The target is a putative acetyltransferase from Ekhidna.

Target sequence: MITIKEAKVDDVDEIIDLFESTVKAVNKKDYSPEQIAVWTSAKDQNIWSEKVKSQNFYLAKIGNEIVGFSSIDNSGYLDFMYVHKDFQGHGIAKSLLNQIELKARELELTKIHSSVSSTAQPFFKSQGFEVYDQEHKNINDIAFTNALMQKVL

Starting minibinder sequence: HIEEYKKIDQRRKEIKKEFKSYSPKEQMEHGEDLMNELYDDVRYLKRRLKALKKAGKGKEEIKIVEKAIDKNYKQARKILVTVQKLAQ

Every structure and outcome described here is a computational prediction, and none has been measured experimentally.

## Mutant 1: Y73M

With Y73M in place, the binder is predicted to bind far more weakly than the parent sequence, meaning the best design so far. Binder Tyr73, on helix 3, hydrogen-bonds to target Glu65 and His84 and lies against both, along with Asp86 and Phe87. Methionine has neither ring nor hydroxyl, which may explain the loss, though the mutant's own placement is too uncertain to inspect.

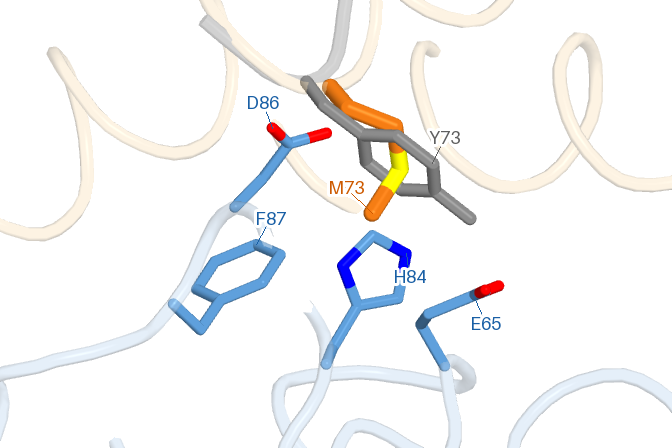
Y73M beside target Glu65, His84, Asp86 and Phe87, with the old side chain gray, the new one orange and target residues blue. Only one of the repeated predictions is pictured each time, with dashes for its possible hydrogen bonds; only those that persist from model to model count as bonds in the text.

## Mutant 2: N36L

For N36L, predicted binding deteriorates relative to the parent sequence. Binder Asn36, on helix 2, rests on the target loop at Gly63 and Asn64 and hydrogen-bonds to the Asn64 backbone. No reliable complex emerges for the mutant, but leucine, although similar in size, has no polar group to make that bond.

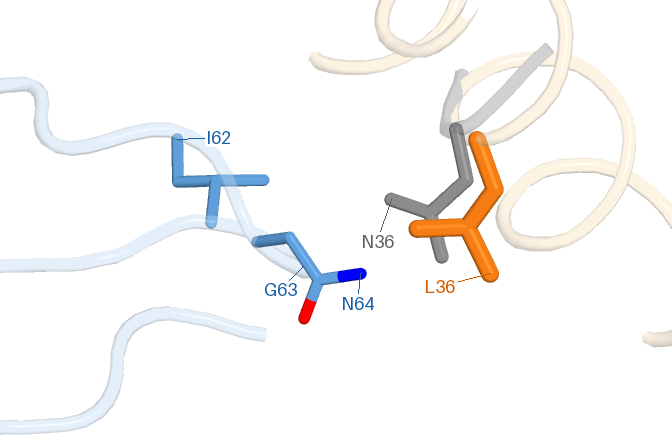
N36L near target Ile62, Gly63 and Asn64.

## Mutant 3: L80A

The computed verdict on L80A is strongly detrimental. Binder Leu80, on helix 3, fills a largely hydrophobic patch formed by target Met1, Ile62, Phe87 and His90. Alanine is probably too short to span it, although the mutant cannot be positioned well enough to check.

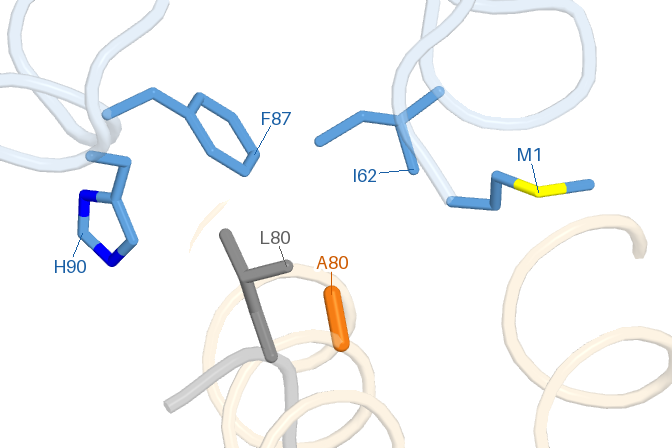
L80A among target Met1, Ile62, Phe87 and His90.

## Mutant 4: N36I

The bottom line on N36I is much poorer predicted binding. Like leucine, isoleucine cannot reproduce the side-chain hydrogen bond to the target Asn64 backbone, and again the binding geometry is unresolved. Its branching close to the helix backbone may add a further cost.

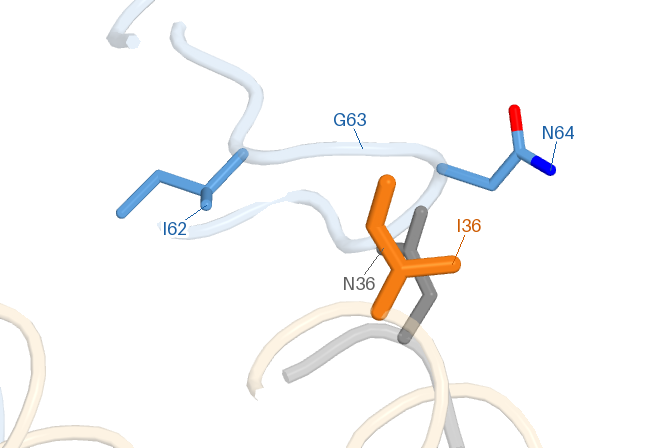
N36I beside target Ile62, Gly63 and Asn64.

## Mutant 5: R77E

R77E is computed to give much tighter binding, and this mutant becomes the parent sequence. Binder Arg77, on helix 3, only leaned against target His90. Glutamate hydrogen-bonds to that histidine and contacts target Phe87 too, while binder Gln84 gains its own bond to His90. A carboxylate can accept a hydrogen bond from the histidine ring, which plausibly makes it the better partner. The gain comes although binder Asp40 and Lys46 lose their respective links to target Asn64 and Glu65.

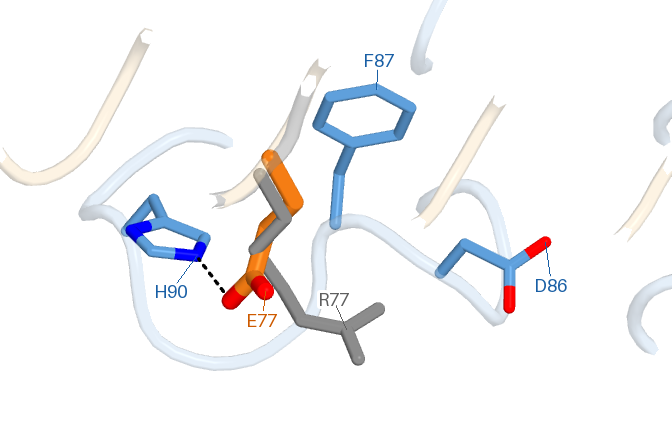
R77E with target Asp86, Phe87 and His90.

## Mutant 6: E77T

Relative to the parent sequence, E77T greatly weakens the modelled association. Threonine only grazes target Asp86, Phe87 and His90, apparently lacking the reach for glutamate's hydrogen bond. Binder Leu80 also comes away from target Phe87 and His90, and binder Asp70 loses its salt bridge to target Lys85. The links from binder Asp40 and Lys46 return but do not compensate.

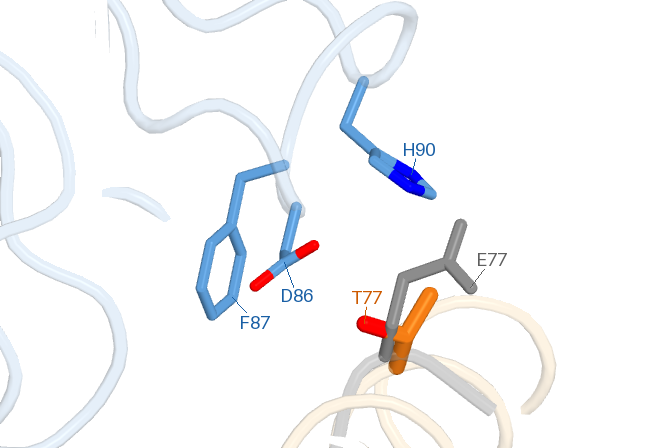
E77T near target Asp86, Phe87 and His90.

## Mutant 7: R43K+L80F+V81S

With R43K+L80F+V81S in place, the binder is expected to outbind the parent sequence, and all three mutations are carried forward. Binder Phe80 keeps leucine's partners and also reaches target Ile2. On helix 2, Lys43 gives up arginine's salt bridge to target Glu65, while binder Ser81, like the valine before it, only brushes target His90. Elsewhere, binder Tyr39 gains a hydrogen bond to the target Ile62 backbone, and binder Tyr73 leaves target Phe87. Fuller coverage of the hydrophobic patch is a plausible explanation, but no mutation here is tested alone.

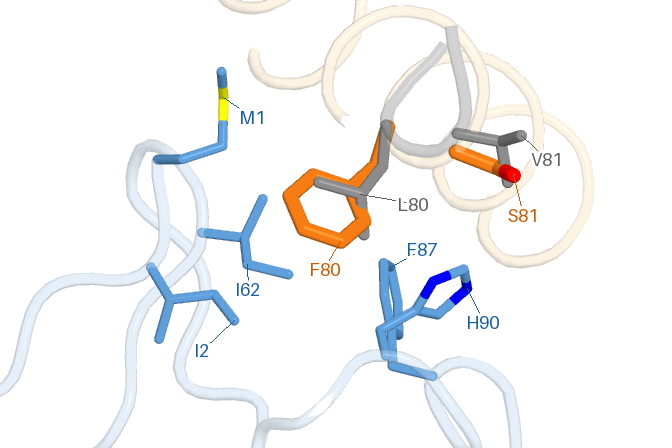
L80F+V81S with target Met1, Ile2, Ile62, Phe87 and His90.

## Mutant 8: K50H+A76N+V83L

For K50H+A76N+V83L, predicted binding deteriorates sharply. Binder position 50 makes no lasting contact either way. Replacing an alanine that skimmed target Phe87, binder Asn76 hydrogen-bonds to target Glu65, but binder Tyr73 loses its bond to that same residue. Binder Leu83 lacks valine's contact with target Met1, and binder Tyr39 shifts from target Ile62 and Phe87 toward Glu14 and Asn64. The blame cannot be divided, but a new hydrogen bond evidently guarantees no net gain.

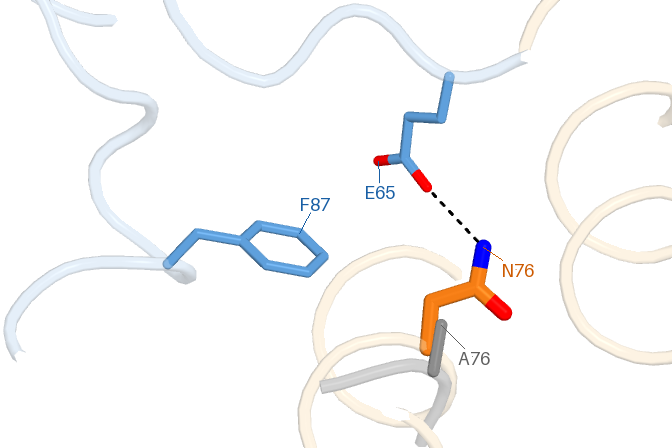
A76N beside target Glu65 and Phe87.

## Mutant 9: E77F+F80S+Q84F

The prediction for E77F+F80S+Q84F is severely detrimental. Phenylalanines cannot replace the hydrogen bonds from binder Glu77 and Gln84 to target His90, and serine removes the ring covering the hydrophobic patch. Any of these changes could matter, and there is no dependable model of the complex to consult.

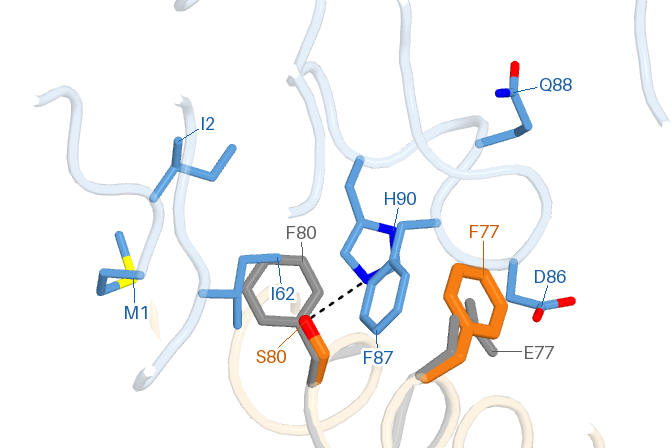
E77F+F80S near target Met1, Ile62, Asp86, Phe87 and His90.

## Mutant 10: Y39F

The upshot of Y39F is improved predicted binding, so it joins the parent sequence. Removing the hydroxyl from this helix 2 residue trades a hydrogen bond to the target Ile62 backbone for packing against Ile62, while contacts with target Glu65 and Phe87 persist. Binder Asn36 regains target Gly63, and binder Asp40 bonds to target Asn64 again. Against that, binder Val83 leaves target Met1, and binder Lys74 nears the like-charged target Lys85. A plain nonpolar ring seems to seat helix 2 better.

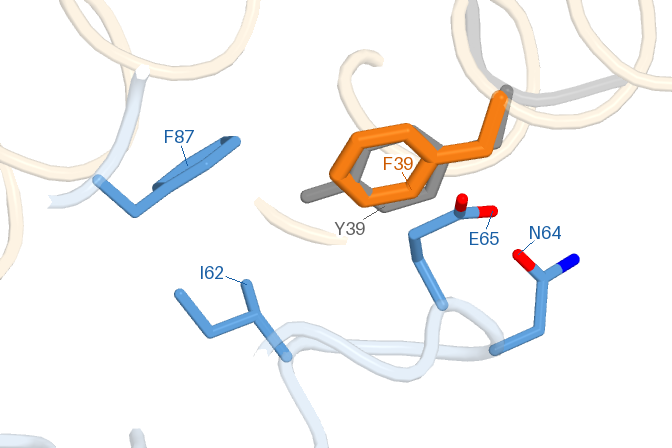
Y39F among target Ile62, Asn64, Glu65 and Phe87.

## Mutant 11: F39V+K43R+F80N

F39V+K43R+F80N is computed to bind far more weakly. Binder Val39 no longer reaches target Phe87. Binder Asn80 touches target Met1 and hydrogen-bonds to His90 but abandons Ile2, Ile62 and Phe87. Binder Arg43 forms salt bridges with target Glu14 and Glu65 and bonds to the Asn64 backbone, which binder Asn36 releases. Taken together, the new polar contacts seem unable to replace the aromatic packing.

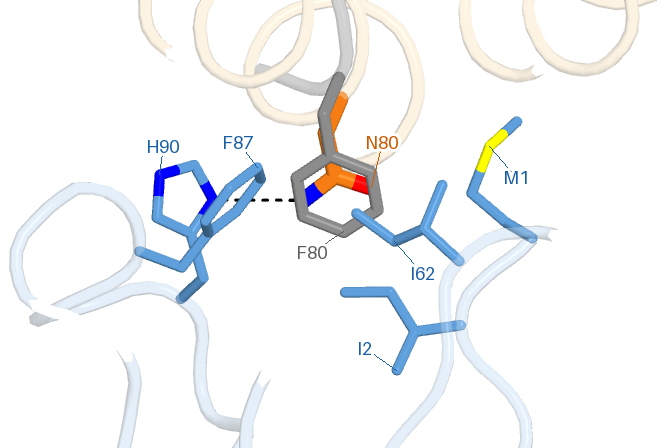
F80N with target Met1, Ile2, Ile62, Phe87 and His90.

## Mutant 12: K43H

Relative to the parent sequence, K43H leaves the predicted association about the same and is not kept. Binder Lys43 only skims target Asn64 and Glu65, whereas histidine hydrogen-bonds to Glu65. Perhaps that bond merely replaces equally good bonds to water.

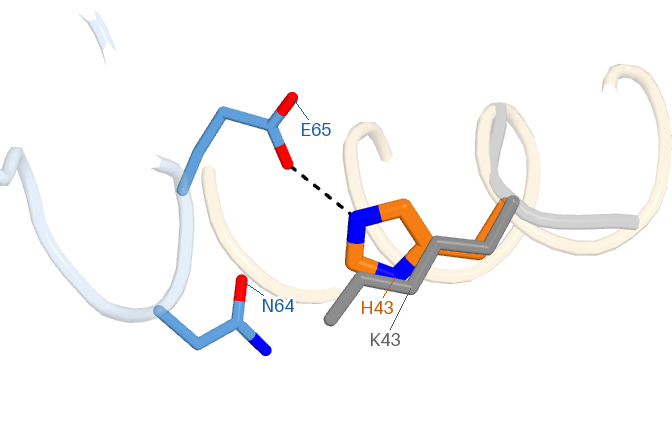
K43H beside target Asn64 and Glu65.

## Mutant 13: K74R

With K74R in place, the binder is predicted to roughly match the parent sequence, which stays unchanged. Binder Lys74, on helix 3, forms a salt bridge with target Asp86 but sits near the positive target Lys85. Arginine retains only a faint contact with Asp86, so the lost attraction and lost repulsion may cancel.

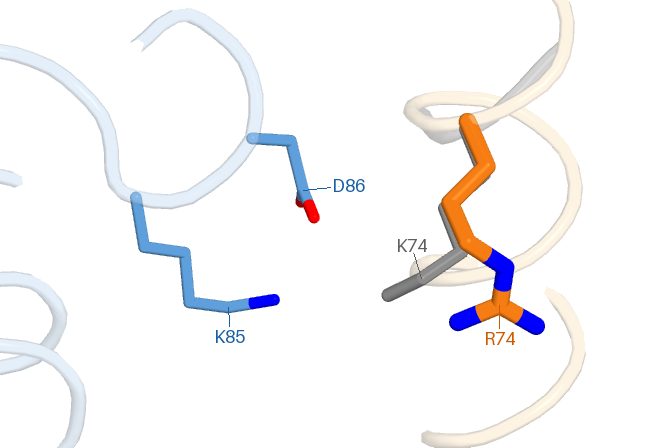
K74R near target Lys85 and Asp86.

## Mutant 14: K46N

For K46N, computed binding falls steeply. Binder Lys46, on helix 2, scarcely contacts target Glu65, and asparagine finds no stable partner, while binder Lys50 gains a salt bridge to target Asp17. These contacts do not explain so large a loss, though longer-range attraction to the acidic surface could be involved.

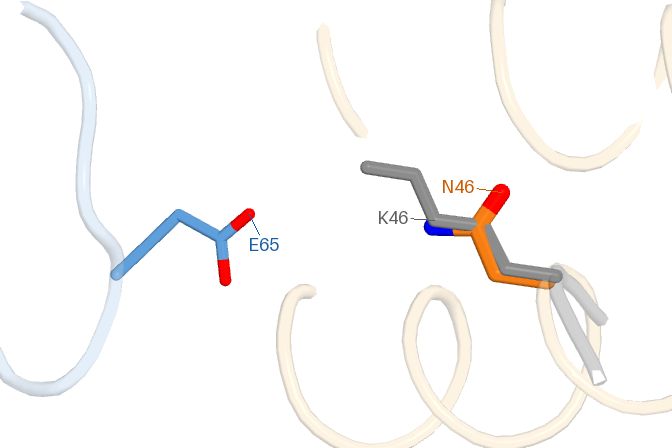
K46N near target Glu65.

## Mutant 15: F39W+K74L+A87V

The modelled verdict on F39W+K74L+A87V is strongly detrimental. Binder Trp39 meets the same target residues as phenylalanine, but binder Asn36 loses target Gly63 and binder Asp40 loses its bond to target Asn64. Binder Leu74 rests on target Asp86 without a salt bridge, and binder position 87 stays out of the interface. The bulkier ring may displace helix 2, but its effect is not isolated.

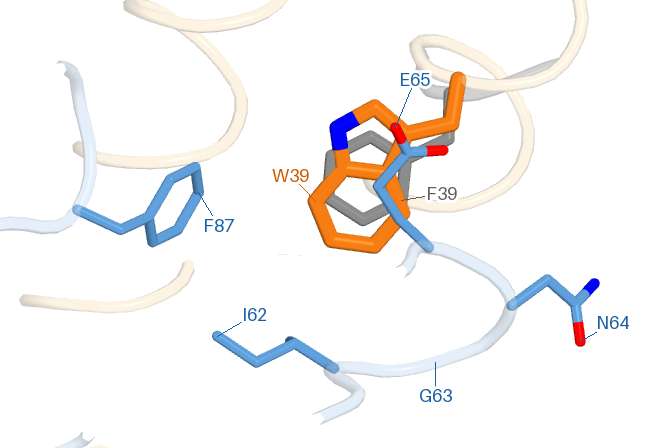
F39W among target Ile62, Gly63, Asn64, Glu65 and Phe87.

## Mutant 16: Q75Y

The bottom line on Q75Y is that predicted binding is essentially unaffected, and it is not adopted. Neither glutamine nor tyrosine at this helix 3 position engages the target consistently.

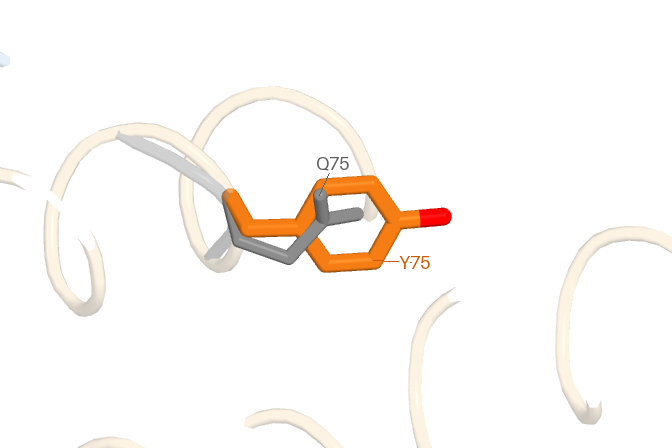
Q75Y, with no target residue close enough to be drawn.

## Mutant 17: S81A

S81A is computed to leave binding much as it was, so serine stays. Both small side chains sit on helix 3 at the fringe of target His90, suggesting that the hydroxyl contributes little.

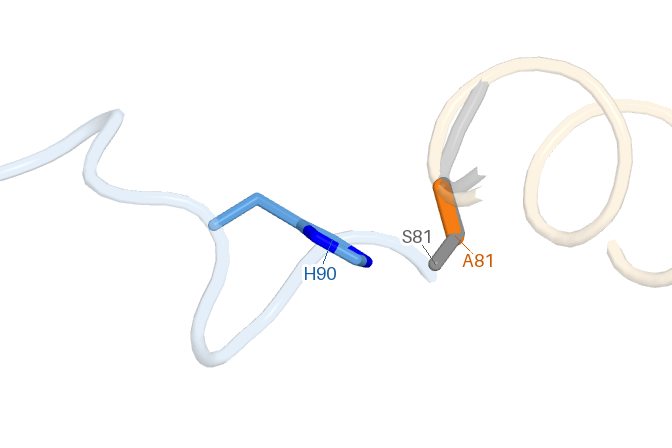
S81A near target His90.

## Mutant 18: E32Y

Relative to the parent sequence, E32Y weakens the predicted association. At this helix 2 position, tyrosine still lies against target Gly63, but the hydrogen bond moves from the Gly63 backbone to that of target Met1. Binder Met35 loses target Ile62, binder Phe80 loses target Met1, and binder Gln84 loses its bond to the target His90 backbone. The larger side chain may unsettle the surrounding packing.

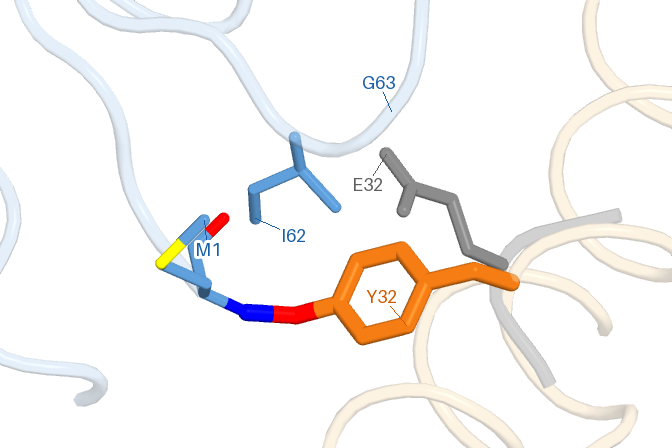
E32Y beside target Met1, Ile62 and Gly63.

## The resulting design

The best design carries Y39F+R43K+R77E+L80F+V81S. It is predicted to bind far better than the starting sequence, with a confidently modelled interface.

Final sequence: HIEEYKKIDQRRKEIKKEFKSYSPKEQMEHGEDLMNELFDDVKYLKRRLKALKKAGKGKEEIKIVEKAIDKNYKQAEKIFSTVQKLAQ

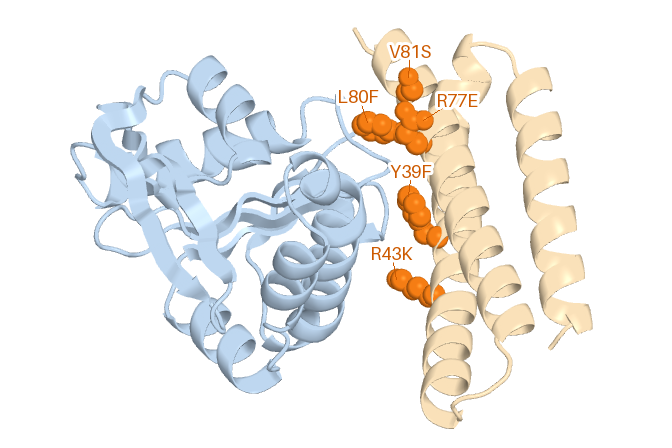
The whole final complex, with the target pale blue, the binder pale orange and side chains that differ from the start as orange spheres.

## What this target wants

The predictions favor an aromatic center on binder helices 2 and 3. Phe39 and Phe80, assisted by Met35, cover target Met1, Ile2, Ile62 and Phe87, while binder Tyr73 offers both a ring and a hydrogen bond to target Glu65.

Around that center, they favor polar side chains of suitable reach. Glutamate at binder position 77, facing target His90 alongside binder Gln84, gives the clearest single gain. Binder Glu32, Asn36 and Asp40 hold the target loop at Gly63 and Asn64, and binder Asp70 and Lys74 pair with target Lys85 and Asp86. Binder Lys46 is worth keeping despite its slight contact, whereas positions 43, 74, 75 and 81 tolerate the single substitutions tried.

The predictions disfavor hydrophobic replacements for binder Asn36, methionine at 73, threonine or arginine at 77, tyrosine at 32 and small side chains at 80. Valine and tryptophan at 39 also look unpromising, although each appears only in combination with other mutations.